User: The target is a class I SAM-dependent methyltransferase from Roseobacteraceae.

Target sequence: MSFNSLAIEEILMIPKPAQQARSDGRRDFWNQFYESSAESWELSLPSQFAAFVANEIDRKAHVVDIGCGNARDSFFFSRHGFLVTGLDASEVAVASAREHTKTQGGDGLEFAITNLKDGMVQQVLSNRRAKAVCIYARFFLHAITDDEEDSLIDALHEGCQPGDIVAFEYRTLADRDTTKVAPPHFRRYLCAAELDEKMKQFQFTKRYGVEGVGFAKYKAEDAIVARAIYEKGL

Starting minibinder: MSRYRRRLYYRLRALLELATPEQRPKVAAMVEQADRDPDGFEAAVRSHPRGSDPFKDSDRAVLLDLLNRDYGVSDDFVRRYR

The predicted pose of the binder on its target:
Amino acid sequence: MSFNSLAIEEILMIPKPAQQARSDGRRDFWNQFYESSAESWELSLPSQFAAFVANEIDRKAHVVDIGCGNARDSFFFSRHGFLVTGLDASEVAVASAREHTKTQGGDGLEFAITNLKDGMVQQVLSNRRAKAVCIYARFFLHAITDDEEDSLIDALHEGCQPGDIVAFEYRTLADRDTTKVAPPHFRRYLCAAELDEKMKQFQFTKRYGVEGVGFAKYKAEDAIVARAIYEKGL
Amino acid sequence: MSRYRRRLYYRLRALLELATPEQRPKVAAMVEQADRDPDGFEAAVRSHPRGSDPFKDSDRAVLLDLLNRDYGVSDDFVRRYR
């Protein structure tokens, strides 16, 4: 006969971390991911999307990297003369990014923690560091809930000024059945038409869009992604 | 309009845009009913049985299930976008 072990949290009546920070353990997953995957070569190369976006925005823009992770793309933008604010919910990722700033980034690079509902995006936009802003989110939207996405887009609607750019790359419904390299974790798959309709209702005009493979290769994975660039209208 | 109801309309409108010529009149019929009775439309979505997986059992999935059940949208269209 074996005991069914009680979790330490149940025995000690300590609330689980996900209940205090977020309800589903996603912060803990990403913290562990970033603790275990600090490959320096990834920090020296941008994603394809970051390189593409850099050529599409004002050279003096303030880039706000939403869900910056290990800050790979933040460092790329910073090295190319952009002012950069990186935001992530993972305190491990933010701490790592700050440490690597000493060797990887330029002077205009800063990081902060956000859960999208704490007002940080609004604060960054109200204290914008340049006339032009680019909101940049790569592989982020499919890793958050519908409500978190609505919170983000509400903040962008209120804080972006005419001419500001929003650049998204995300996994779509077509990617649902493809083999993934990363361990199983929370993913919702987006419909690009739905996101486009939502952005339009918040006065963002789509300037560019594509969906397909070959855009986001990573090891053996070639995710089916959508890319979109939106511009804030009047 | 509430954030929730607005999200339902984005999703329904996106499905209308994605619909094939055969399915479009069926999706349009739900859009028309939602316009006629927004409270009833929202209530139907909220009350529709769904599983406990917030990602598979999303409001988009509910809308597609209702389109299939009540408006005759094809199983293939549901499978593609659910």

Model: The structures and outcomes that follow are a model's predictions, plausible but never measured.

User: True or false: mutating the binder with A14S and F55K changes binding very little.

Model: False; predicted binding deteriorates. A14, on helix 1, sits against the target's A193 and E194, and loop residue F55 against its F186. The variant has no reliable placement, so neither mutation can be singled out. The starting design remains the reference, the one to beat.

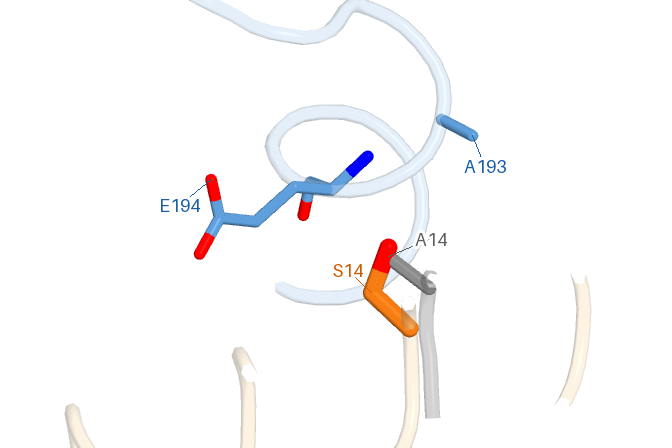
A14S near target A193 and E194, with the old side chain gray, the new one orange and target residues blue. Here and below, any dashes link polar atoms that lie close in one sampled model; only those that persist from model to model count as bonds in the text.

User: Would H48K with K56R be a step backward?

Model: No, a predicted step forward, and this becomes the reference. Neither loop position holds a steady target contact before or after, so the cause is unclear. The binder shifts, though: its R7 now packs against target D150, and its F55 leaves target F186 for L173 and R176.

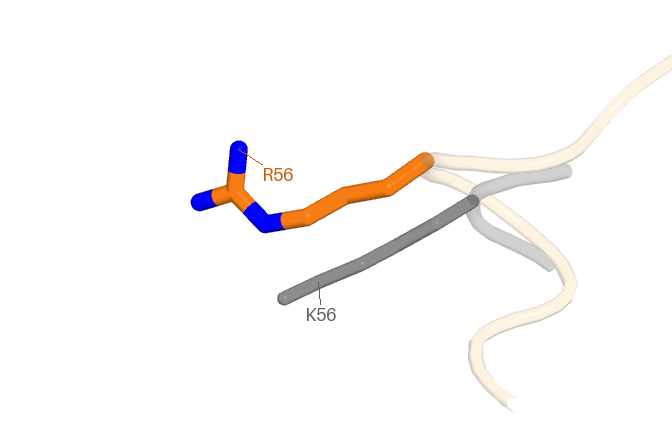
K56R, with no target residue near enough to draw.

User: Assuming an E17K, S47A variant were built, would it beat the reference?

Model: Probably not; they are predicted to be about even, so neither mutation is kept. Position 17, on helix 1, goes from no stable contact to grazing target E197, perhaps too lightly for the opposite charges to matter. Position 47, on helix 3, stays unengaged.

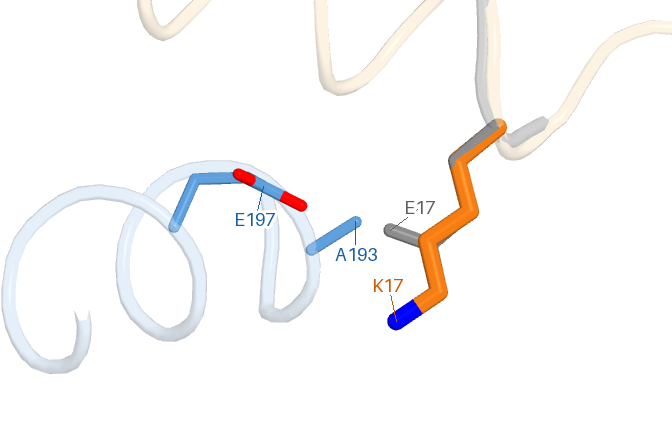
E17K near target A193 and E197.

User: In what direction, if any, would Y10E with E17Y move binding?

Model: Sharply downward in the prediction, with no dependable pose. In the reference, Y10 on helix 1 lies against target E197, K198 and Q201, while E17 has no steady partner. Glutamate at 10 may sacrifice aromatic packing and repel E197, though E17Y could contribute.

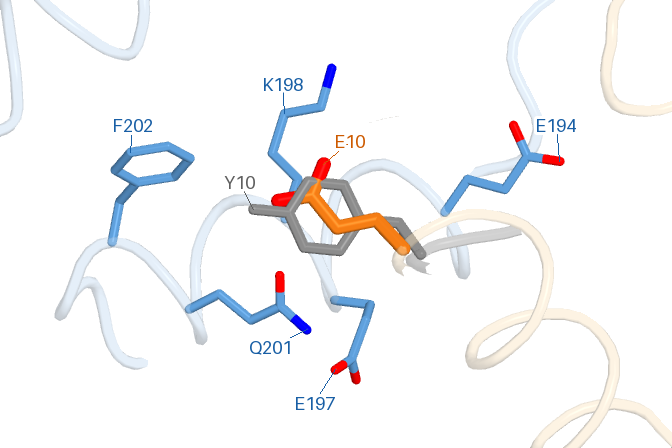
Y10E among target E194, E197, K198, Q201 and F202.

User: Does a variant with Y9E and E17K bind more tightly than the reference?

Model: Yes, it is predicted to, and both mutations carry forward. Position 9, on helix 1, skims target Q201 before and after, and K17 newly brushes target E197. The binder also loses R7's packing against target D150 and R13's salt bridge to E197. These contacts do not explain the gain. E17K brought no benefit alongside S47A, which hints at Y9E without isolating it.

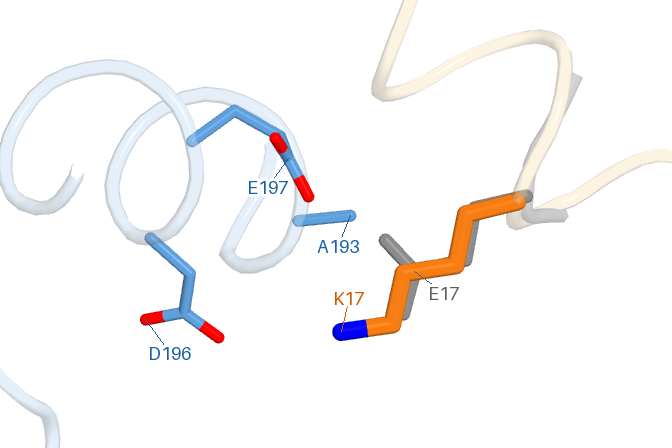
E17K beside target A193, D196 and E197.

User: What is your best estimate: does R6N with R82E strengthen, weaken or preserve binding?

Model: Weakens, by this prediction. R6, on helix 1, rests against target Q201 and F202, whereas asparagine hardly reaches Q201, probably because it is shorter. Terminal residue 82 grazes target R176 either way. The binder's R80 loses its backbone hydrogen bond to R176, although its R13 regains the bridge to target E197 and its F55 picks up target R187.

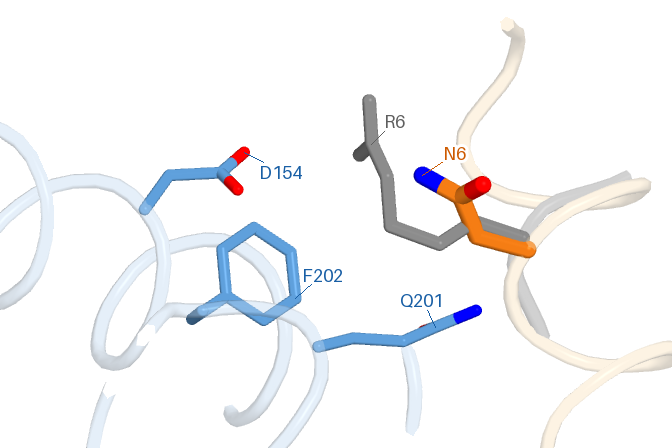
R6N near target D154, Q201 and F202.

User: True or false: R80K with R82K changes binding very little.

Model: True, as modelled, so the reference stays. R79 and R80, on the binder's helix 5, lose their backbone hydrogen bonds to target R176, while K82 gains one. That new bond and the conserved charges may cushion the change.

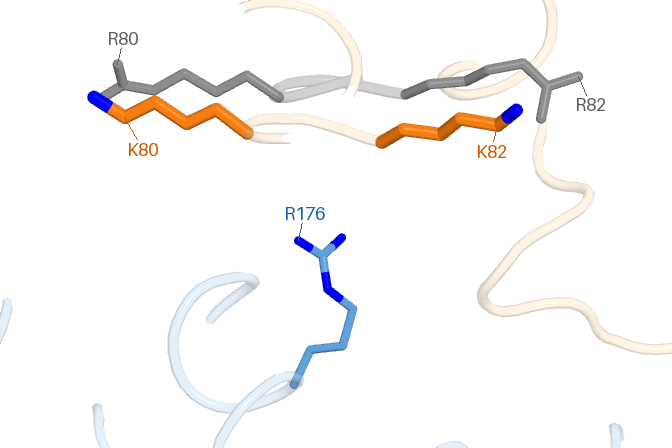
R80K and R82K beside target R176.

User: Would R60A with R79A set this binder back?

Model: Yes, predicted binding worsens greatly, and the variant cannot be placed with confidence. R60, on helix 4, lies against target L173 and E194 and forms a salt bridge with the latter. R79 has a backbone hydrogen bond to target R176. Alanine lacks R60's reach and charge, a plausible cause, though the mutations are not separated.

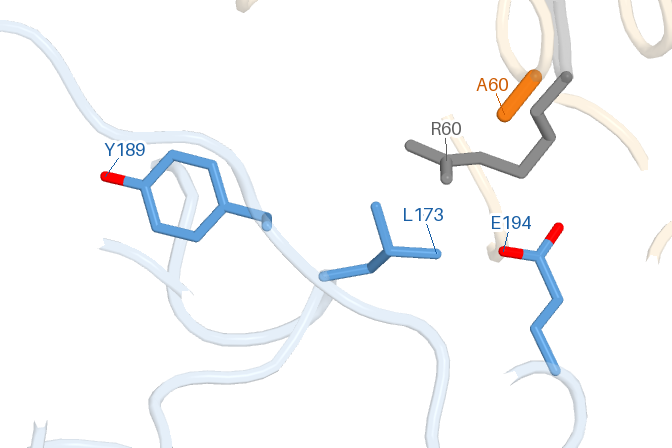
R60A near target L173, Y189 and E194.

User: If R60Y with R79D were built, would it outdo the reference?

Model: Probably not; it is expected to fall far short, with an uncertain pose. Tyrosine offers bulk but cannot replace the salt bridge to target E194, and aspartate reverses the charge at 79. Both rounds suggest that at least one of these arginines matters.

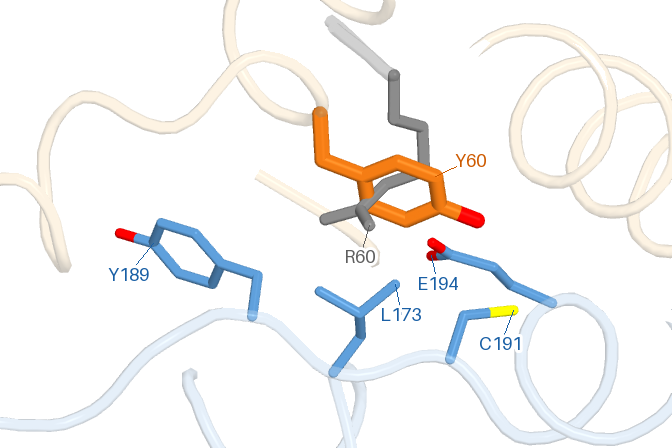
R60Y near target L173, Y189, C191 and E194.

User: Which way, if any, would R7V with A14E move binding?

Model: Steeply downward, the model predicts, leaving no trustworthy pose. R7, on helix 1, lies against target D146 and pairs with its D150, while A14 fits against target A193 and E194. Removing a positive charge and adding a negative one probably suits this acidic surface poorly.

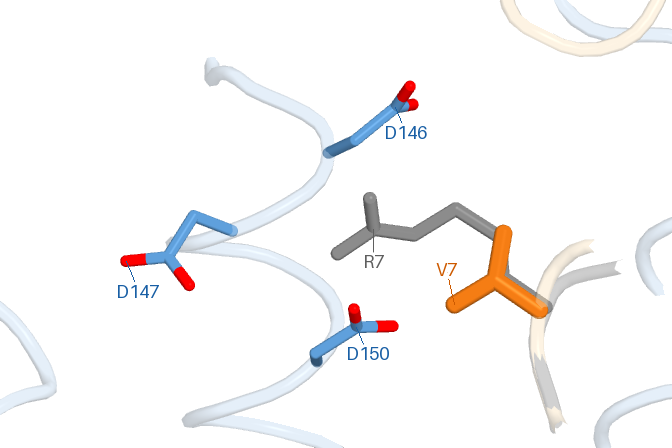
R7V, laid onto the reference pose, near target D146, D147 and D150.

User: Does an R3I, R80Y variant hold the target more tightly?

Model: No; computed binding is much weaker. R3, on helix 1, forms salt bridges with target D147 and D154 and a hydrogen bond with S151. Isoleucine retains only the packing against target D150. Y80 merely skims target R176, and the backbone hydrogen bonds from binder positions 79 and 80 disappear. These polar losses seem to outweigh F55's new contacts with target R26, I144 and R187.

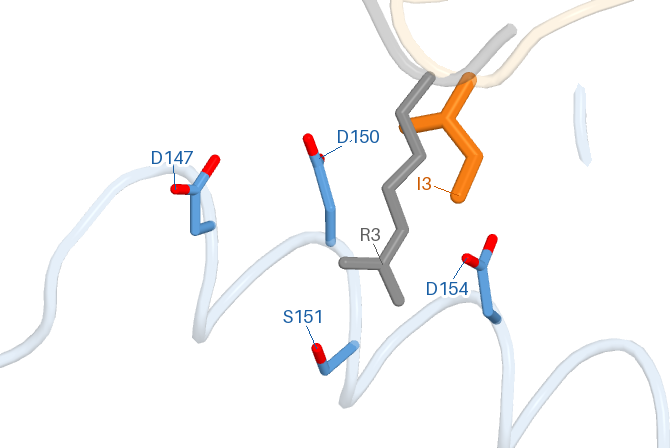
R3I among target D147, D150, S151 and D154.

User: Would you estimate that L18F with R82E strengthens, weakens or preserves binding?

Model: Weakens it greatly, by this prediction. L18, on helix 1, rests on target A193, a contact phenylalanine loses, perhaps because its ring fits poorly. E82 takes over from R80 in making a backbone hydrogen bond to target R176, and the binder's Y81 gains contacts with target C191 and E194. R82E appears in both this loss and an earlier one, so it may share the blame.

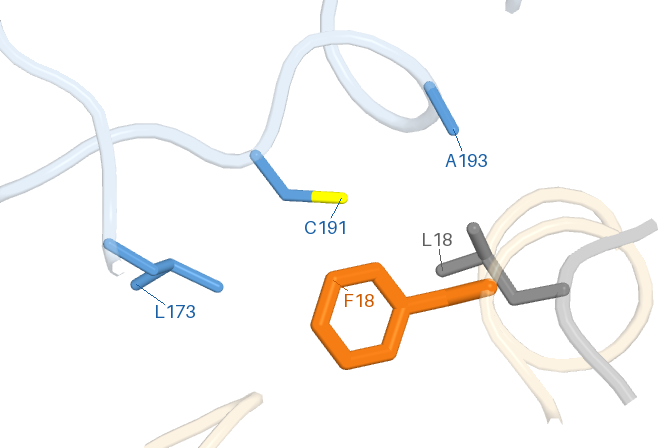
L18F near target L173, C191 and A193.

User: True or false: E9S with Y10Q makes little difference to binding.

Model: False; modelled binding deteriorates badly. Y10 spans target E194, E197, K198 and Q201 and hydrogen-bonds to K198. Glutamine covers only K198 and Q201, bonding to the latter. S9 gives up a faint touch on Q201, and the binder's R80 loses its bond to target R176. The missing ring is a likely contributor.

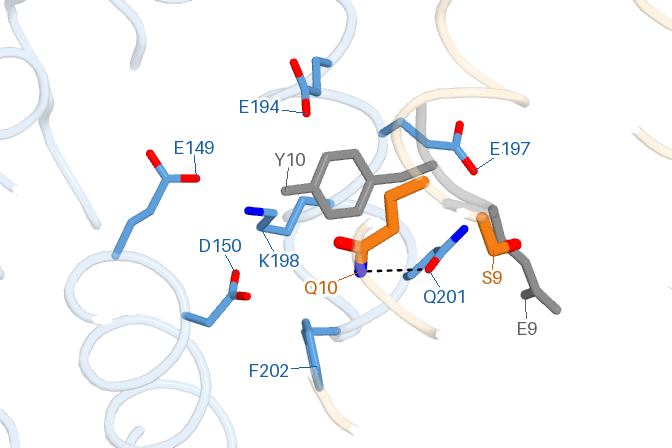
Y10Q and E9S near target E194, E197, K198 and Q201.

User: Would Y10F with Y81R be a step backward?

Model: Yes, a large one in the prediction, with no settled pose. Phenylalanine keeps the ring but lacks the hydroxyl, which may cost the hydrogen bond to target K198. Y81, on helix 5, lightly touches target L173 and R176, so an arginine there could also be repelled by R176.

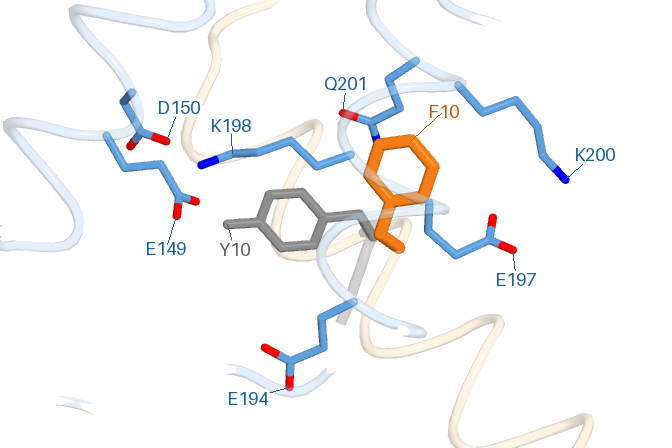
Y10F, laid onto the reference pose, near target E194, E197, K198 and Q201.

User: Assuming R13K were built, would it beat the reference?

Model: Probably not; predicted binding is about level, and R13 stays. Both side chains lean from helix 1 onto target E197, suggesting that either long, positive residue serves here.

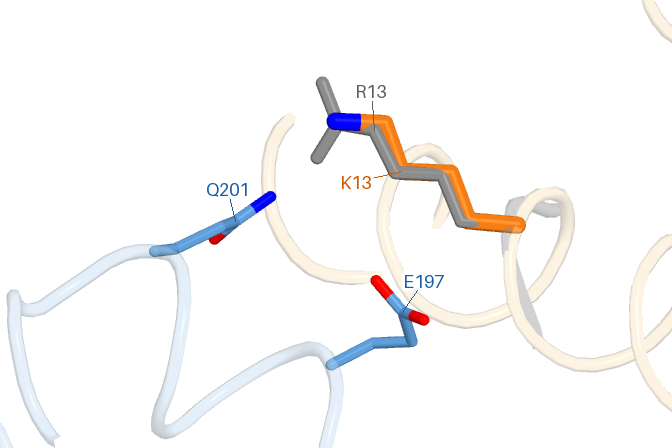
R13K beside target E197 and Q201.

User: In what direction, if any, would Y10Q with A14L move binding?

Model: Far downward, as computed, and the variant has no reliable placement. Y10Q again removes the ring that covers target E194, E197, K198 and Q201. Leucine may also crowd the spot where A14 meets target A193 and E194.

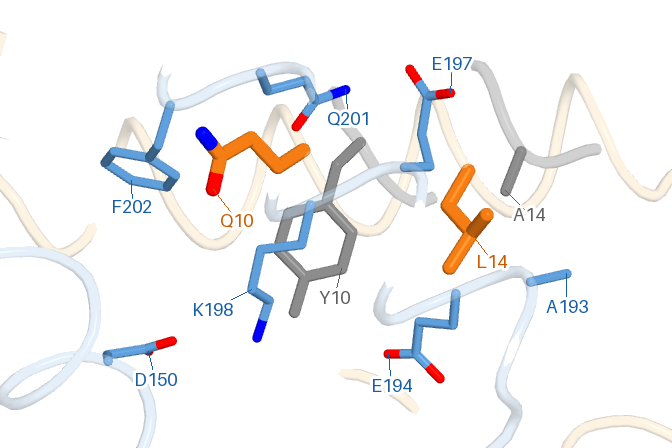
Y10Q and A14L near target A193, E194, E197, K198 and Q201.

User: Does the F55N variant bind more tightly than the reference?

Model: Yes, it is predicted to, and it becomes the reference. F55 lies against target L173, R176, R188 and Y189. Asparagine keeps the Y189 contact and hydrogen-bonds to the target backbone at R187 and Y189, so a compact amide seems to suit this loop better than a ring. The binder's P54 now meets target R188, and its R3 trades the hydrogen bond to target S151 for a salt bridge with D150.

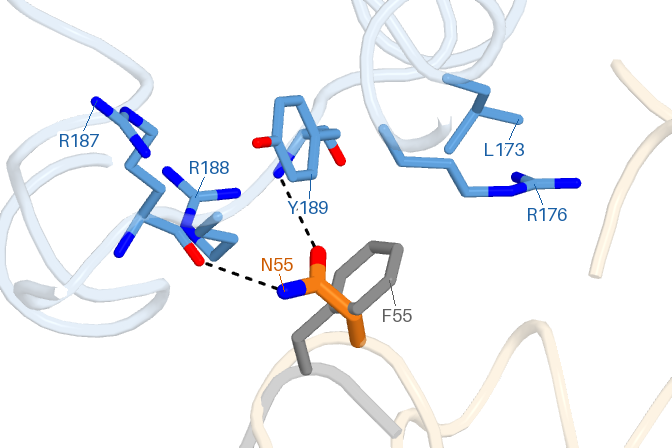
F55N among target L173, R176, R187, R188 and Y189.

User: Which design is best overall?

Model: The one carrying Y9E, E17K, H48K, F55N and K56R. It is predicted to bind far better than the start, with a confidently modelled interface.

Final sequence: MSRYRRRLEYRLRALLKLATPEQRPKVAAMVEQADRDPDGFEAAVRSKPRGSDPNRDSDRAVLLDLLNRDYGVSDDFVRRYR

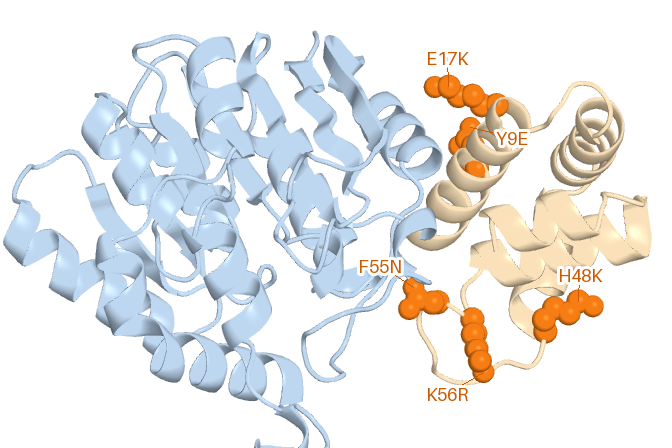
The final complex, with the target pale blue, the binder pale orange and side chains that differ from the start as orange spheres.

User: What does this target want from a binder?

Model: The predictions favor long, positive side chains facing its acidic helices. The binder's R3 pairs with target D150 and D154, R7 with D147 and D150, R11 with D146 and E194, and R60 with E194.

For packing, they favor tyrosine at binder position 10, against target E194, E197 and K198. Around it they keep a long R6 on target Q201 and F202, arginine or lysine at 13, and a small A14 and aliphatic L18 on target A193. Asparagine is preferred at binder position 55, where it bonds to the target's loop backbone, while the binder's R79 and R80 make backbone hydrogen bonds to target R176.

They disfavor stripping the interface arginines, replacing Y10 or enlarging positions 14 and 18, although each of these warnings rests on paired mutations.